Q: The target is DarP, a dual-action ribosomal maturation protein from Pseudomonadota, and the binder is a 91-residue minibinder.

Target sequence: MHNDFYKLETSASDSEPENGEPENPEQAEWVSKSQLKREAHSLTELGKKLVQMDKSLLAKIPLPDNLLEAINSAKNIRQHGALKRQLQYIGKLMRKTDPEPIQAAYEVATNHYRADSQQLHKIENWRDRLLSEGDNALGELTDLHPDADRQHLRQLMRSAKKERELNKPPRAARELFQYLKELVASG

Starting binder: SGGGSQKEASELIEQILKAMYPAQQAILKGQAGDFDEEKTLRLYGKLVSLFEEFVEKFGKREDKKEHKKAMKRFVKAAKRRIKKLEKKAAQ

Predicted starting complex, target first:
Amino acid sequence: MHNDFYKLETSASDSEPENGEPENPEQAEWVSKSQLKREAHSLTELGKKLVQMDKSLLAKIPLPDNLLEAINSAKNIRQHGALKRQLQYIGKLMRKTDPEPIQAAYEVATNHYRADSQQLHKIENWRDRLLSEGDNALGELTDLHPDADRQHLRQLMRSAKKERELNKPPRAARELFQYLKELVASG
Amino acid sequence: SGGGSQKEASELIEQILKAMYPAQQAILKGQAGDFDEEKTLRLYGKLVSLFEEFVEKFGKREDKKEHKKAMKRFVKAAKRRIKKLEKKAAQ
């Protein structure tokens, strides 16, 4: 059976050169040894990160069953020495199971999650600037997002400031955050 | 513009993650002696198609450079493993 993925792979190739395939045996041996040393350290850190990863995100990482069980067990270990030994065991399992797809899937998921977190921080910064800088920040926001409802934003800003002054639940501040989130997401 | 928005990129990344899982599971089963070549190639082809879409729509964006690198590494690793399984099946 001809593998049509070769045709798709050729069409999908990007401009960056392929790394990690040396041209001679001596160079290949050196690269392989250096790569193994970096991978061993990286796998220990990857194991720690997988144990700390939320279960819903972890479910998106294609892990062999024995490795997933070891990671879930580690999440329940509170004693430092026992956890250290479990992390060493996880690293051993990852070296025996091809770790490259696991590392790659982890990076796709966490880069995706990190980007969402950075977006939320940007929205928080806009909210805080609107409440502290007032119309100056509003002008900058509406320049970047011409579709913004300036009057609605001013109303939310006034209400949120009053809530803070009166030590009330931050209902208007939450509504301001949600409006900013939708505004940034649309553009 | 809104057409190439962060929301669209996020949705495509989710689809790629969802496609990685069954493709890798099929490869793992093949390595354990249960190689379903037709299914494995179909799942891998779906993943490649989504990756190609991601590269076309978002491949030049600096904020997606690390996503693209990681996806490419996964696609290349899967290709190598499938080639090895196909060679073993042909013996």

What is the site like?

A: It is mostly helical. Binder helix 1 lies against target K60, the loop residue P62, and a largely nonpolar stretch of P101, A105, V108 and A109 that leads to H112. Binder helix 3 shares that stretch and reaches the target's acidic D98, E100 and E107. All structures and binding outcomes here come from a prediction model's assessment of each variant's interface, not from measurement.

Q: What does Q25M, in binder helix 1, do in the first trial?

A: Predicted affinity increases. Glutamine only grazes target L63, whereas methionine rests against target P62. A flexible nonpolar side chain plausibly suits the proline ring better than an amide does. Binder L28 also gains contact with target P64, and binder M20 and A70 with target V108. This design becomes the current lead.

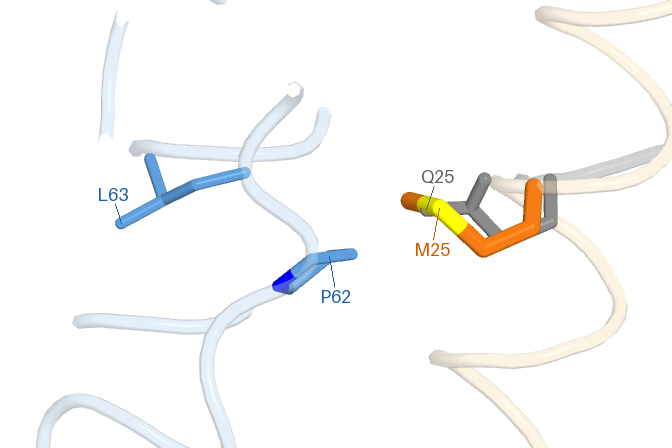
Q25M beside target P62 and L63, with the old side chain gray, the new one orange and target residues blue. Only one of the repeated predictions is pictured each time, with dashes for its possible hydrogen bonds; the text goes by what most predictions agree on, which may be fewer bonds.

Q: What about L17P, in the same helix?

A: Predicted binding is far weaker, so L17 stays. Leucine sits against target V108 and A109, while the proline variant cannot be placed reliably on the target. Proline lacks leucine's reach and the backbone NH that a helix needs, so it probably harms both packing and helix shape.

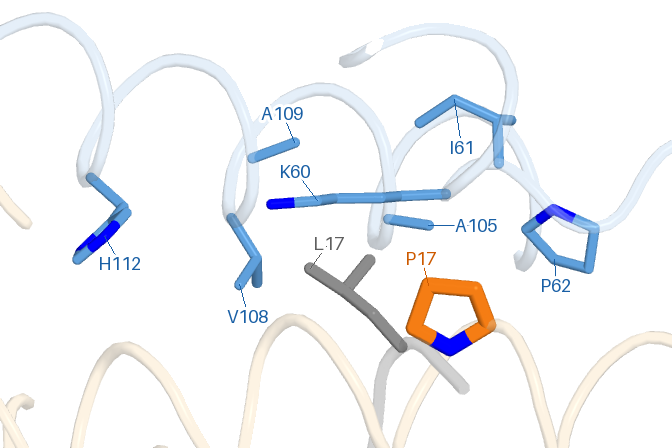
L17P with target residues including V108, A109 and H112.

Q: How does H67F, in helix 3, fare?

A: It brings a large predicted loss and is dropped. Histidine lies against target N111 and H112 and hydrogen bonds to their backbone. With phenylalanine, no dependable binding arrangement emerges. Its bigger, wholly nonpolar ring may fit poorly at this polar end of the site.

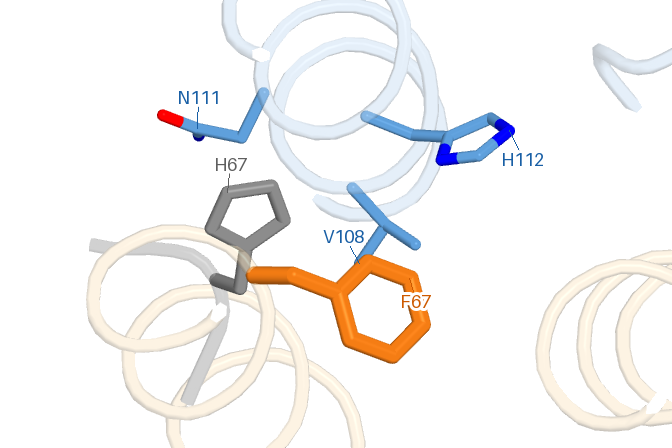
H67F near target V108, N111 and H112.

Q: And L28Y, in helix 1?

A: It outperforms the current lead in silico and is carried forward with M25. Leucine reaches only target P64. Tyrosine spreads across target P62, L63 and P64 and hydrogen bonds to the backbone of P62. Loops often leave backbone groups available, so a broad ring tipped with a hydroxyl seems well matched to this one.

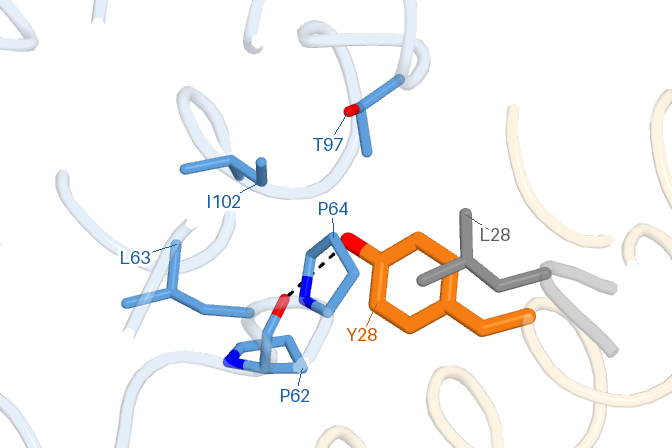
L28Y with target residues including P62, L63 and P64.

Q: What happens with I13T in helix 1 and R81N in helix 3 together?

A: The pair gives a predicted gain, and both join the current lead. The smaller threonine keeps isoleucine's contact with target H112. Asparagine replaces arginine's salt bridges to target D98 and E100 with a hydrogen bond to D98.

Elsewhere, binder L17 now reaches target H112 and binder R73 pairs with target E100, while binder H67 loses its hydrogen bonds to the target backbone and binder A70 eases off target E107. The shorter side chains may let the helices settle differently, but neither change can be credited alone.

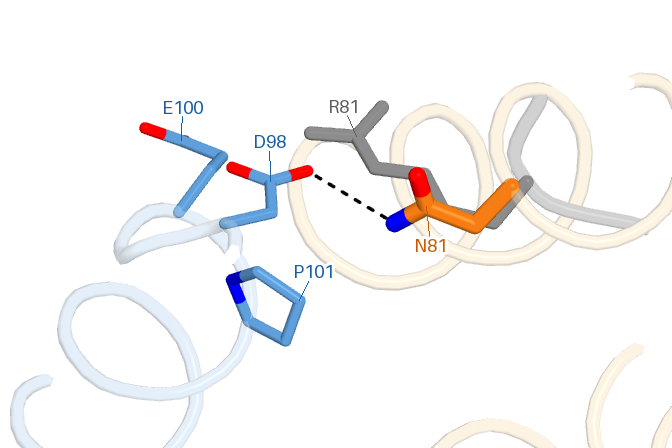
R81N beside target D98, E100 and P101.

Q: What comes of A70F with R80K, both in helix 3?

A: Predicted affinity is about the same, and neither is kept. Phenylalanine lies against target A104 and E107, which alanine only brushes. However, lysine gives up arginine's salt bridge to target D98, and binder R73 loses its bridge to target E107. Added packing may be offsetting lost charge pairing.

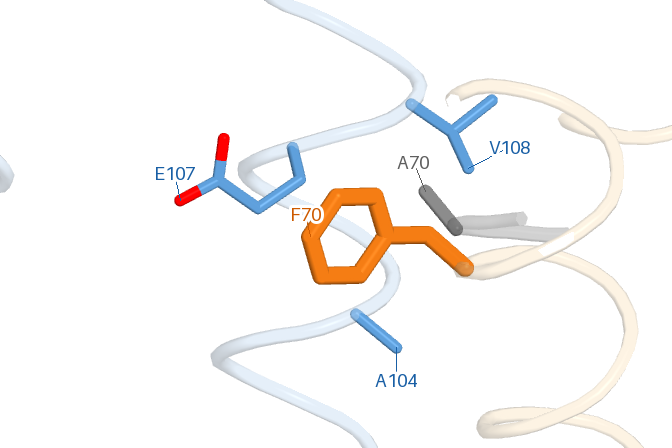
A70F near target A104, E107 and V108.

Q: How about Q6N in helix 1 with H67T in helix 3?

A: The variant ties in silico, so the current lead stands. Where glutamine hardly meets the target, N6 sits against target A185 with a hydrogen bond between their backbones. Threonine surrenders most of histidine's packing on target N111 and H112, and binder L17 loses touch with H112. Histidine thus seems replaceable at binder position 67, at least alongside N6.

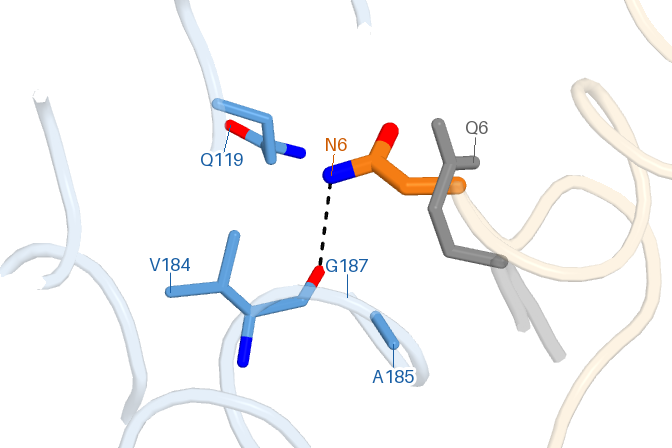
Q6N with target residues including Q119 and A185.

Q: What is the outcome for Y28L combined with N81E?

A: This is expected to be a much weaker binder, and it is discarded. Leucine retains target P64 but loses tyrosine's wider loop contact and hydrogen bond. Glutamate puts a negative charge beside target D98, where asparagine offers a hydrogen bond. The binder shifts, its E14 losing hydrogen bonds to target H112 and Y113, and its F74 leaving target A105. The earlier L28Y trial suggests that the reversal costs something, and charge repulsion probably adds to it, though their shares are unknown.

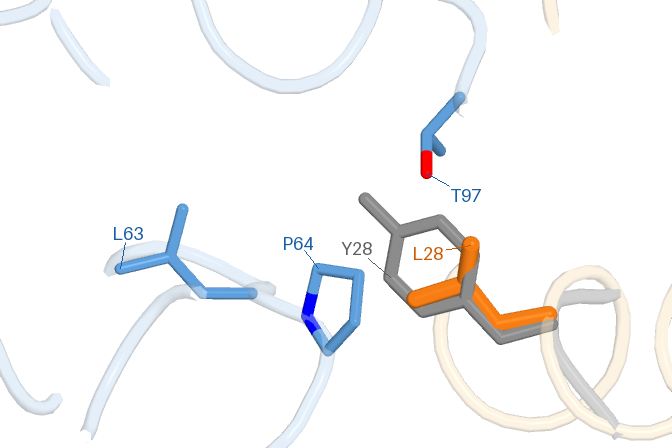
Y28L near target L63, P64 and T97, with the old binder laid onto the new pose.

Q: And Y21K in helix 1 with K87A in helix 3?

A: Predicted binding holds steady, and neither change is adopted. Tyrosine covers target K60, I61 and P62. Lysine keeps the P62 contact and hydrogen bonds to the backbone of target A59, which may be an even trade. Binder position 87 makes no lasting target contact as either lysine or alanine.

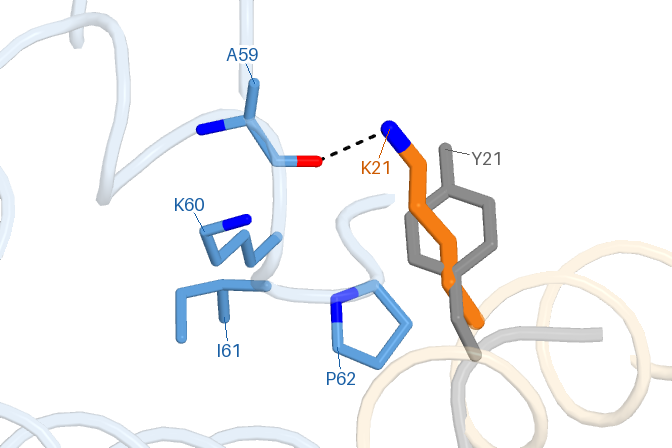
Y21K beside target A59, K60, I61 and P62.

Q: What does Y21F do?

A: There is no real predicted gain or loss, so Y21 remains. Phenylalanine covers target K60, I61 and P62 just as tyrosine does, suggesting that the hydroxyl adds little here.

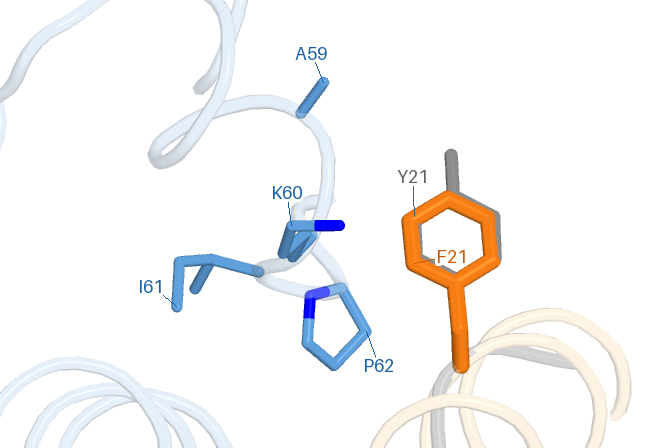
Y21F with target A59 through P62, the old binder overlaid on the new pose.

Q: What about Q6N paired with K79E, in helix 3?

A: The pair performs like the current lead in silico and is set aside. This time N6 only skims target A185, much as glutamine does. Binder position 79 has no stable target partner with either charge, which probably explains why the reversal is tolerated.

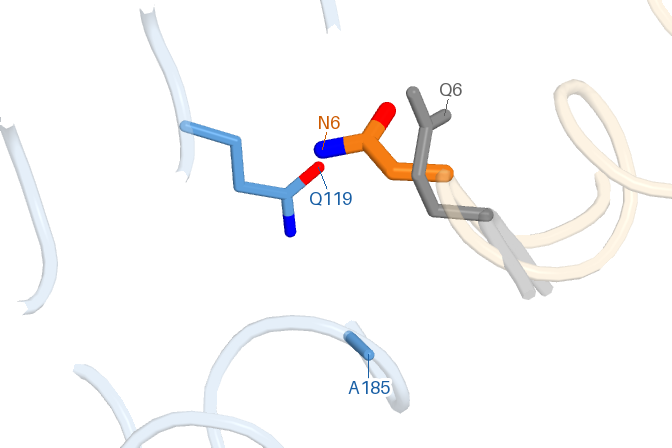
Q6N near target Q119 and A185.

Q: How does K76N, in helix 3, turn out?

A: Predicted affinity hardly moves, and K76 stays. Lysine makes only glancing contact with target E9, and asparagine has no steady partner, so there appears to be little to lose.

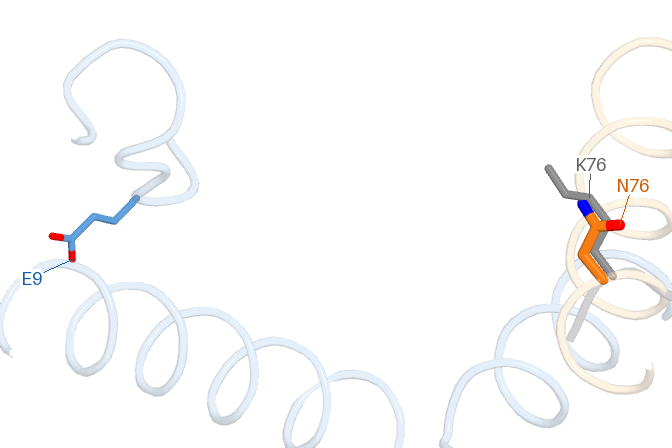
K76N shown with target E9.

Q: And Q31F, in helix 1?

A: It is expected to bind about equally well and is not retained. Neither side chain settles against the target, so the added ring seems to have nothing to cover. Binder H67 regains a hydrogen bond to the backbone of target H112, without evident benefit.

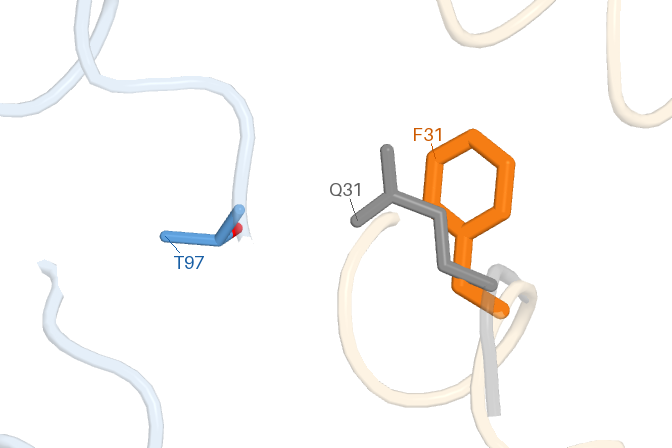
Q31F shown with target T97.

Q: What follows from Q31H together with R73T, in helix 3?

A: Predicted binding is essentially unchanged, as is the current lead. Binder position 31 again stays clear of the target. Threonine forfeits arginine's salt bridges to target E100 and E107 but nestles against E100 and A104. Meanwhile binder R80 picks up a bridge to target E100, so neighbouring arginines may partly cover for each other along this acidic edge.

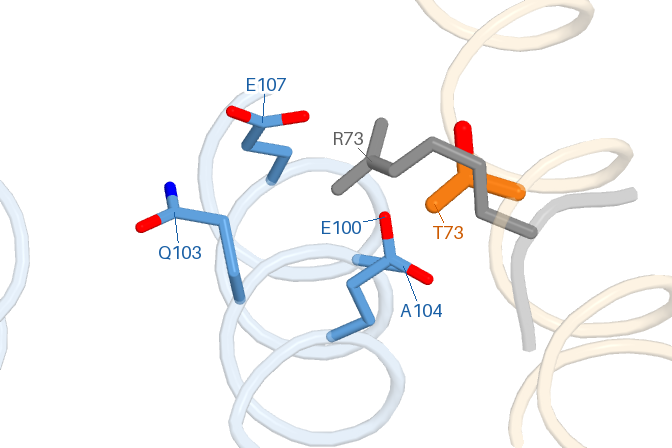
R73T beside target E100, Q103, A104 and E107.

Q: How does the combination of L17K and Y21F fare?

A: Predicted affinity decreases sharply, and the pair is rejected. F21 preserves tyrosine's contacts. K17 still touches target V108 and A109 but loses H112, the binder shifts, and its E14 loses hydrogen bonds to target H112 and Y113. Since Y21F alone is neutral, L17K is the likely cause, presumably because burying a charge against nonpolar side chains is costly.

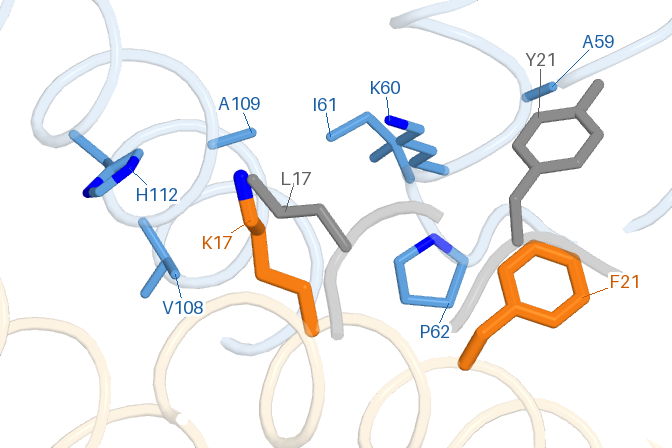
L17K and Y21F with target residues including P62, V108, A109 and H112.

Q: What does Y21K do by itself?

A: It matches the current lead in silico without replacing it. Lysine again exchanges packing on target K60 and I61 for a hydrogen bond to the A59 backbone, while staying on P62. Its earlier neutral result therefore seems not to depend on K87A.

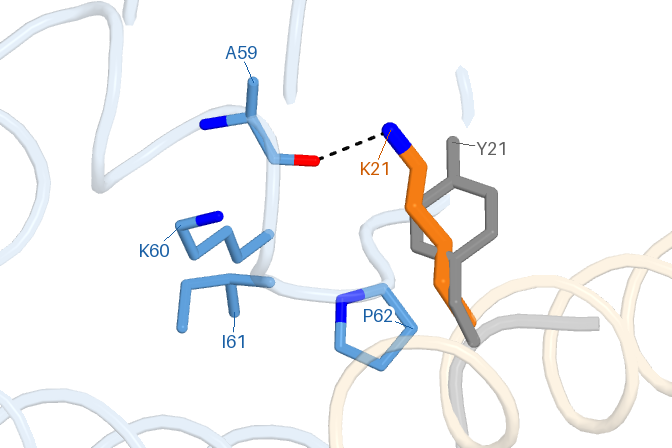
Y21K with target A59, K60, I61 and P62.

Q: And Y21I?

A: Predicted affinity stays level, so tyrosine is retained. Isoleucine keeps target K60 but lets go of I61 and P62. Binder M25 gains contact with target L63, while binder L17 loses target H112. An aromatic ring appears optional at binder position 21.

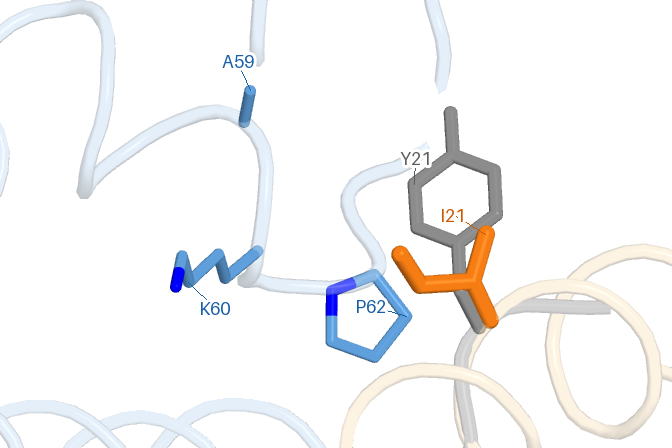
Y21I near target A59, K60 and P62, with the old binder superimposed on the new pose.

Q: What about S10L in helix 1 with H67Q in helix 3?

A: Predicted binding is similar, and neither is taken up. Leucine leans on target H112, which serine scarcely reaches. Glutamine trades histidine's contact with target H112 for V108, keeps N111, and hydrogen bonds to N111 and the V108 backbone. Binder E14 loses its hydrogen bond to target Y113. The contacts alone do not show why the additions bring no gain.

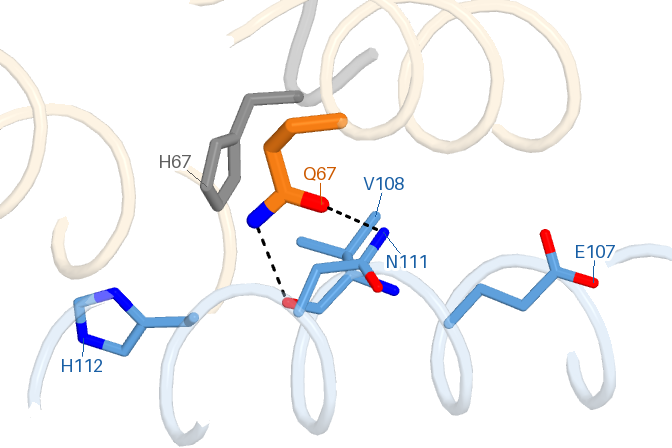
H67Q beside target E107, V108, N111 and H112.

Q: Which design is best overall?

A: The one carrying I13T, Q25M, L28Y and R81N, which is expected to be a much stronger binder than the start and has a confidently predicted interface.

Its sequence: SGGGSQKEASELTEQILKAMYPAQMAIYKGQAGDFDEEKTLRLYGKLVSLFEEFVEKFGKREDKKEHKKAMKRFVKAAKRNIKKLEKKAAQ

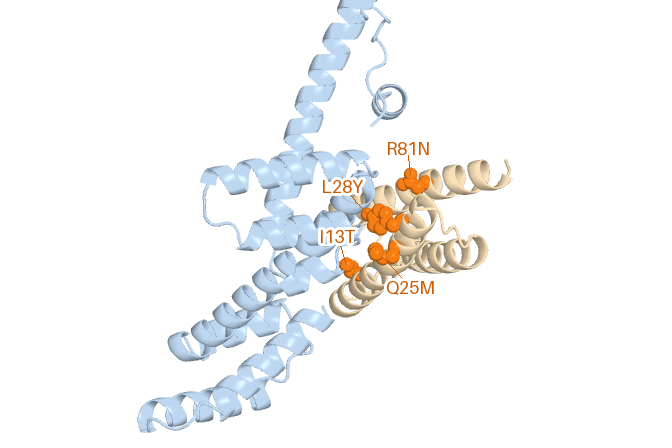
The final complex, with the target pale blue, the binder pale orange and side chains that differ from the start as orange spheres.

Q: What does this target want from a binder?

A: On binder helix 1, the predictions favor nonpolar L17 against target V108 and A109, methionine at 25 against target P62, and tyrosine at 28 to cover that loop and hydrogen bond to its backbone. Binder E14 hydrogen bonds to target H112 and Y113, and binder M71 and F74 add nonpolar packing, though no trial changes those residues.

On helix 3, they favor neutral polar or positive side chains facing the target's acidic edge: N81, which arrives together with T13, alongside R73 and R80. Binder position 67 accepts polar histidine, and threonine or glutamine in the pairs tried. Position 21 tolerates varied side chains, and the changes tried at 6, 31, 76, 79 and 87 seem to matter little. The predictions argue against proline or lysine at 17, phenylalanine at 67 and, probably, a negative charge at 81 beside target D98.